Nanobody substitutions against a Paraburkholderia RNA-binding S4 domain-containing protein

The target is an RNA-binding S4 domain-containing protein from Paraburkholderia.

Target sequence: MPNLDFTLTGDYVELHNLLKITGLADSGGSAKMMVADGAVTVDGRVETRKTCKIRAGQVVLLGDTRIAVHEA

Starting nanobody, numbered sequentially rather than by an antibody scheme: QVQLQESGGGLVQPGGSLRLSCAASGFTVSDSIMNWVRQAPGEGREWVSSILPGDGKTYYADSVKGRFTIARDNVKNTLYLLMDSLKSDDTAVYYCARLDPSRLVGGRASKSWGQGTQVTVSS

Predicted structure:
Amino acid sequence: MPNLDFTLTGDYVELHNLLKITGLADSGGSAKMMVADGAVTVDGRVETRKTCKIRAGQVVLLGDTRIAVHEA
Amino acid sequence: QVQLQESGGGLVQPGGSLRLSCAASGFTVSDSIMNWVRQAPGEGREWVSSILPGDGKTYYADSVKGRFTIARDNVKNTLYLLMDSLKSDDTAVYYCARLDPSRLVGGRASKSWGQGTQVTVSS
């Protein structure tokens, strides 16, 4: 199971941008579609809001790929 | 060694159909996030479709929904793009792309590309 670590530069990152920055989505369009269709969970709960703010200590899943989000 | 080889492009009239293939080696297509991406002359690359590892959920750009179908054949280790109702705006080089989150480059999931196959839709 792939694990990525993402370090914030501010207080949060929007979910669709997190997927783009970590390389899990090829583009903003693909990131938004995956989120809207329920492919992504935040802390174990399906999240469909592409602009959902993700903060330090949260865990994001796309399929079997895990992103742990850390403070700066 | 990861390799991706696209084929199946060609010249087709508007309203026509094509099936693109992407033969993969060095990894299992069902274990990766697989994508079709296209690039028209003088344009940046545009995402077309994705298929997720495992259960194979699929996603499409709005410009191709209802016309294109992404699929994979796990026995042949091959990704497909079935293209119907082609329009002149679909003219581009089509690339197969792999996103591999198990291998990081600069903190990002690694990305591998094929060499592309030309699709030309013209009357």

All structures and binding effects here are computed, and nothing has been measured.

1. The short version for L52D: likely worse binding. The binder's L52, in CDR2, rests against target M34, and with aspartate there the complex cannot be modelled with confidence. A charged carboxylate is probably a poor partner for a greasy methionine. The template, meaning the best design so far, remains the starting nanobody.

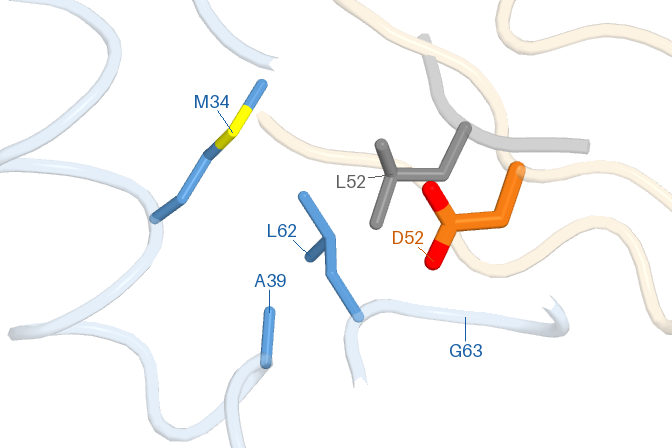
L52D near target M34, A39, L62 and G63, with the old side chain gray, the new one orange and target residues blue. Dashes in these pictures mark polar contacts in a single prediction; some don't hold up in repeat predictions, and the text doesn't count them.

2. With L99I, predicted binding improves greatly. In the binder's CDR3, leucine touches target A25 and D26, whereas isoleucine meets target L24. The two side chains are the same size but branch at different carbons, so the gain may come from a better fit against this hydrophobic spot. L99I joins the template.

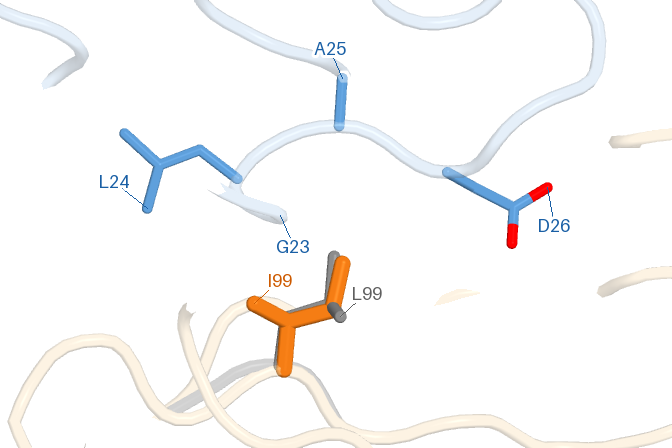
L99I beside target G23, L24, A25 and D26.

3. Introduced into this binder, Y59D is a large setback for predicted binding. The CDR2 tyrosine lies against M34 and D37 on a target helix, and the variant has no reliable placement. Aspartate removes a broad packing surface and would bring a negative charge near D37, either of which could hurt. Y59 stays.

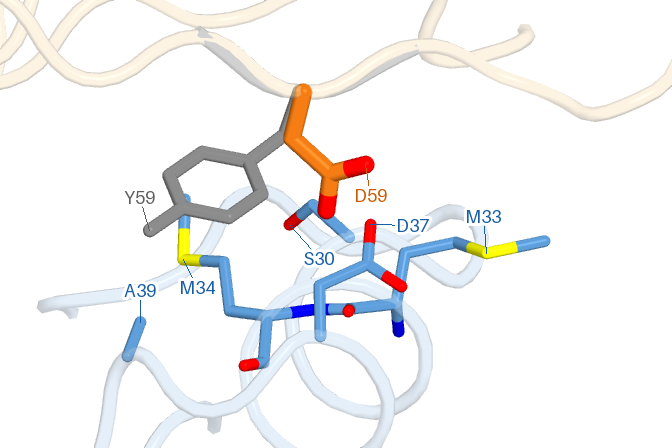
Y59D laid onto the earlier design's pose, with target S30, M33, M34, D37 and A39.

4. A109K in the binder: likely a far poorer binder than the template. A109, in CDR3, makes a backbone-to-backbone hydrogen bond with target T22 and sits against target G23. The lysine variant yields no trustworthy bound structure. Where main chains approach this closely, there is probably little room for a long, charged side chain, and the template keeps alanine.

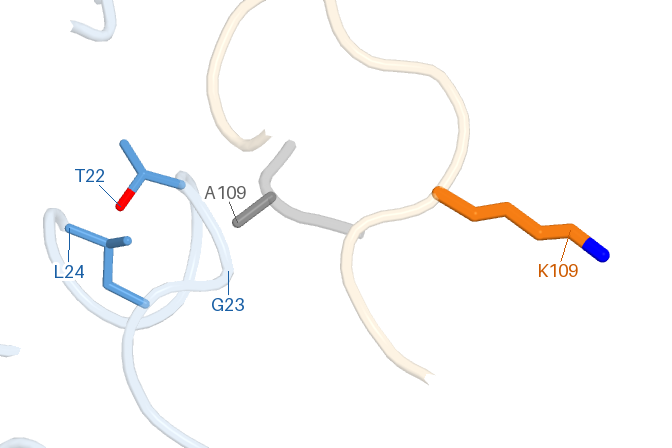
A109K superimposed on the earlier design's pose, with target T22, G23 and L24.

5. With the template as the baseline, I99F leaves predicted affinity about level. Phenylalanine trades the contact with target L24 for A25 and D26. Binder R108 also loses a hydrogen bond to the target K20 backbone, and binder K111 its salt bridge with D26. The contacts do not explain why these losses cost so little. I99 is retained.

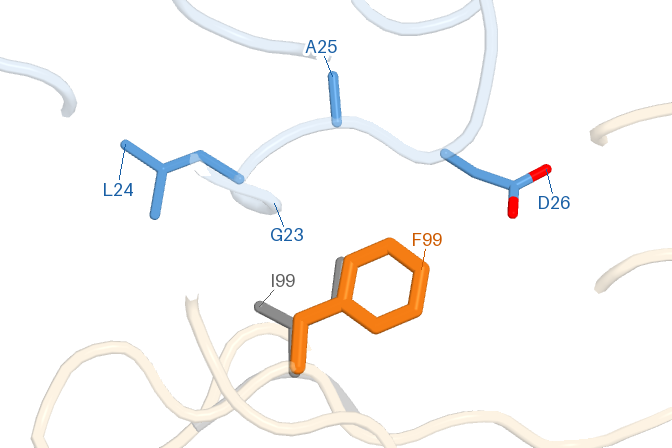
I99F alongside target G23, L24, A25 and D26.

6. Introduce L52F and what you get is a decline in predicted binding. The ring keeps target M34 and reaches target L62, but binder I33 comes away from target L24, and framework W47 from target G29. Extra bulk here seems to disturb the packing of other binder residues, so the added contact is no net gain. Leucine remains.

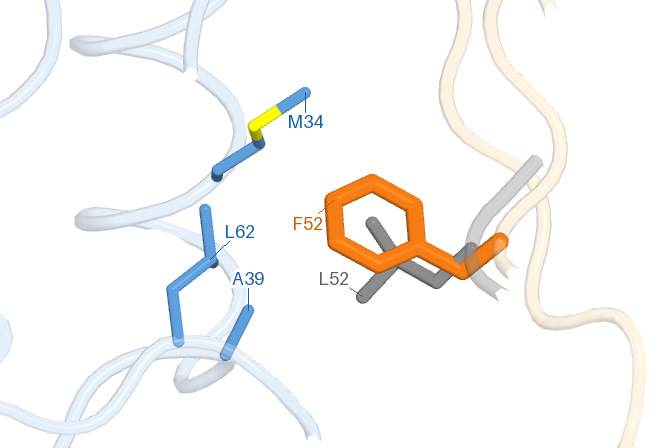
L52F with target M34, A39 and L62.

7. The short version for I33F: likely better binding. In the binder's CDR1, isoleucine reaches only target L24, while phenylalanine spans L24, L62 and T65, plausibly filling a largely hydrophobic patch between loop and strands. Binder L52 now meets L62 too, and binder Y59 gains a hydrogen bond to target D37, although binder W47 and A109 lose touch with target G29 and G23 respectively. I33F is carried forward.

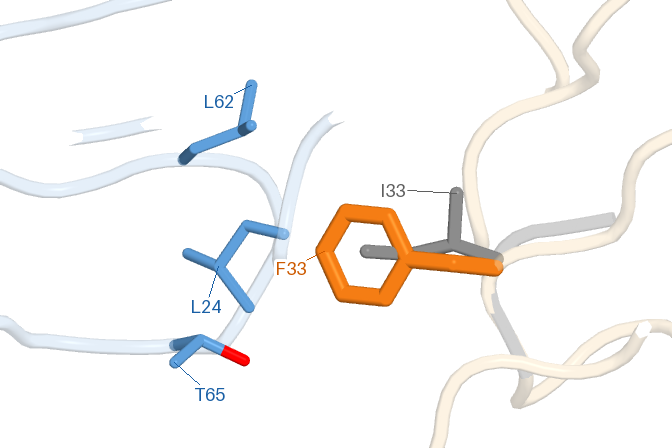
I33F next to target L24, L62 and T65.

8. With F33W, modelled binding weakens sharply. Tryptophan holds target L24 and L62 but loses T65. Binder L52 separates from target M34 and L62, and binder W47 shifts from target D26 to G29. New packing at target T22 and G23 does not compensate. The larger indole probably overfills the space, and F33 stays in the template.

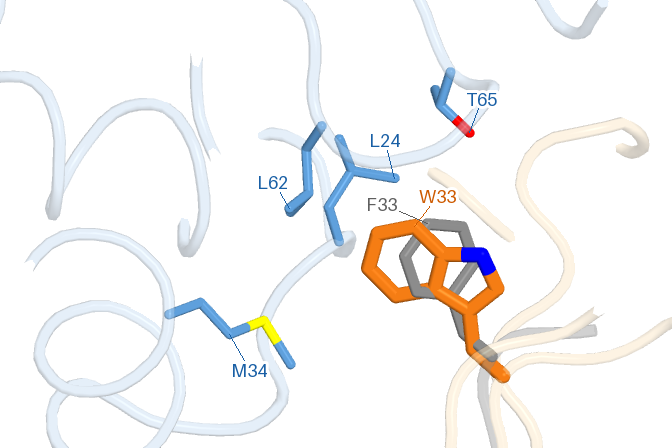
F33W among target L24, M34, L62 and T65.

9. Introduced into the template, P101L is a major setback for computed binding. This CDR3 proline nestles against target P2, L24 and T65, and with leucine the binding mode becomes uncertain. The longer side chain may not fit a site that suits a compact ring, though a change in loop shape is also possible. Proline is kept.

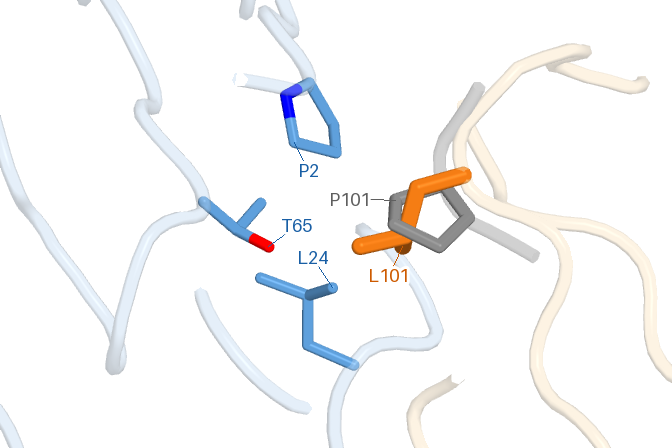
P101L near target P2, L24 and T65.

10. I99L in the binder: likely much weaker than the template. This step restores the original leucine, now with F33 present. Both isomers touch target G23 and L24, so the contacts do not account for the gap. The result does agree with step 2, and isoleucine stays, favored over leucine in both backgrounds.

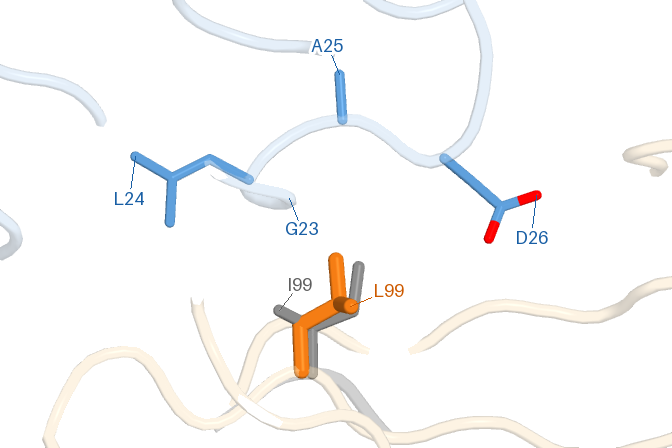
I99L with target G23, L24, A25 and D26.

11. Relative to the template, L52W greatly lowers expected affinity. Tryptophan adds target A39 and G63 to leucine's partners, M34 and L62. Among other shifts, however, binder F33 loses target L24 and T65, and binder W47 loses target D26. As in step 6, a large ring appears to gain its contacts at the expense of binder position 33. The template is unchanged.

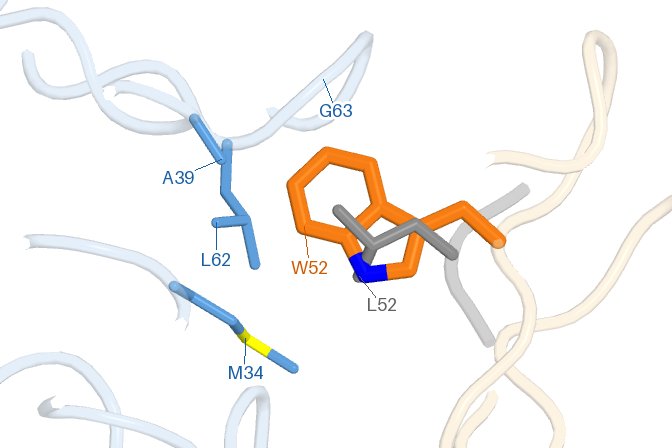
L52W beside target M34, A39, L62 and G63.

12. Introduce Y59L and you get no real shift in predicted binding. Leucine still covers target M34 and D37, but gives up M33 and the hydrogen bond to D37. Binder K57 gains packing on D37 and a hydrogen bond to its backbone, while binder L52 loses target M34 and L62. Taken with step 3, this suggests that an uncharged packing surface matters more than the hydroxyl. The template keeps Y59.

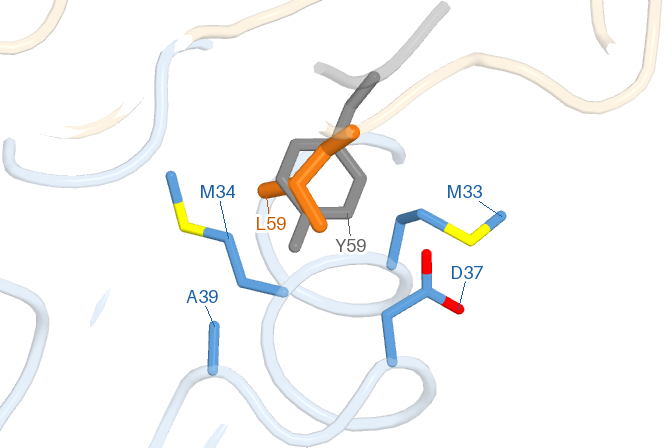
Y59L alongside target M33, M34, D37 and A39.

13. The short version for P101T: likely no change in binding. Threonine retains target P2 and T65 but not L24, which binder F33 also loses. Elsewhere, binder P53 picks up target D64, and binder L104 picks up target F6 and T22. Given the leucine result, compactness may count for more here than proline's ring itself. P101 remains.

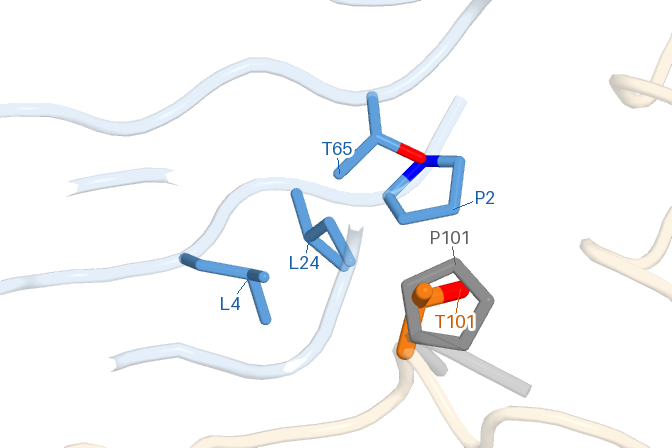
P101T among target P2, L4, L24 and T65.

14. With L104S, predicted binding improves. The CDR3 leucine leans on target L4, whereas serine only grazes it, and binder I99 loses its contact with target G23. Less contact does not explain a gain. A small polar residue might simply suit this part of the binder's loop, but that is conjecture. L104S enters the template.

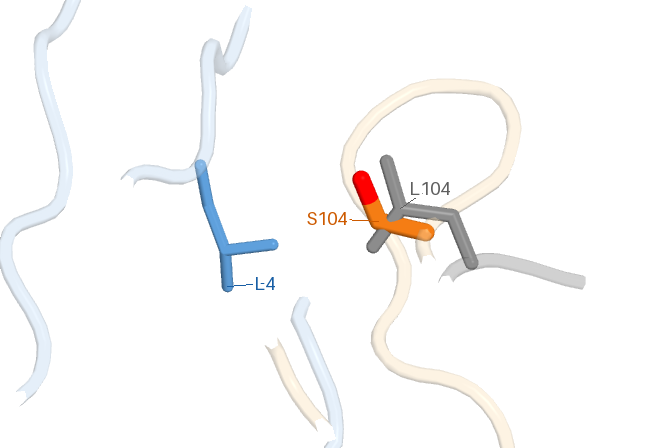
L104S next to target L4.

15. Introduced into this binder, F33Y is a neutral substitution for predicted binding. Tyrosine preserves the packing against target L24, L62 and T65, and adds hydrogen bonds to the L62 backbone and to target D64 and T65. Those bonds may only repay the cost of stripping water from the hydroxyl. Phenylalanine is retained.

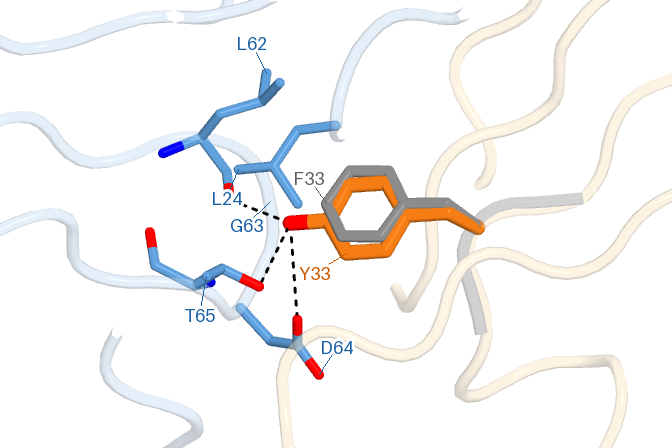
F33Y with target L24, L62, G63, D64 and T65.

16. F33L in the binder: likely a poorer binder than the template. Like the original isoleucine, leucine contacts target L24 without reaching L62 or T65. Binder L52 also loses target M34, while binder S104 settles against target L4. A smaller aliphatic side chain seems unable to span the patch, and F33 stays.

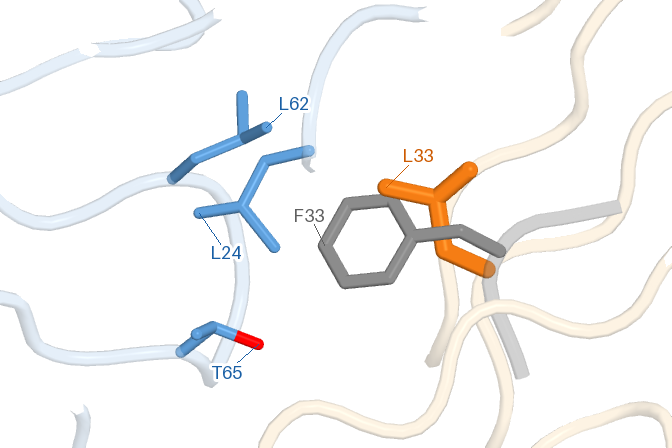
F33L near target L24, L62 and T65.

The best design overall is I33F/L99I/L104S, which has a confidently modelled interface and is predicted to bind far better than the starting nanobody.

Final sequence: QVQLQESGGGLVQPGGSLRLSCAASGFTVSDSFMNWVRQAPGEGREWVSSILPGDGKTYYADSVKGRFTIARDNVKNTLYLLMDSLKSDDTAVYYCARIDPSRSVGGRASKSWGQGTQVTVSS

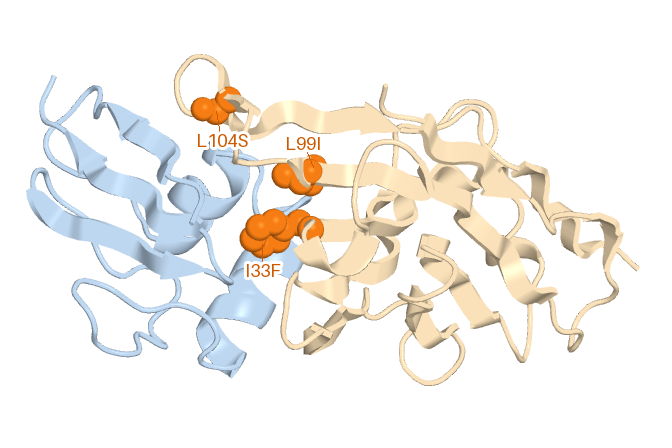
The whole final complex, with the target pale blue, the binder pale orange and the I33F/L99I/L104S side chains as orange spheres.

For this target, the predictions favor closely sized hydrophobic side chains over its L24, M34, L62 and T65 surface. Binder position 33 does best with a single aromatic ring, F or Y, with I and L apparently too small and W too large. Position 52 prefers leucine to aspartate or an aromatic. Position 99 favors isoleucine, tolerates phenylalanine and fares much worse with leucine.

Around that core, the models favor Y or L at binder 59 against the target helix, compact P or T at 101, serine over leucine at 104, and alanine over lysine at 109, where the backbones pair. The final model also has binder W47 against target D26, S27, S30 and M33, and salt bridges from binder K57 and K111 to target D37 and D26 respectively, though no step substitutes those binder residues. The predictions argue against aspartate at 52 or 59, and against added bulk that wins local contacts while displacing its neighbors.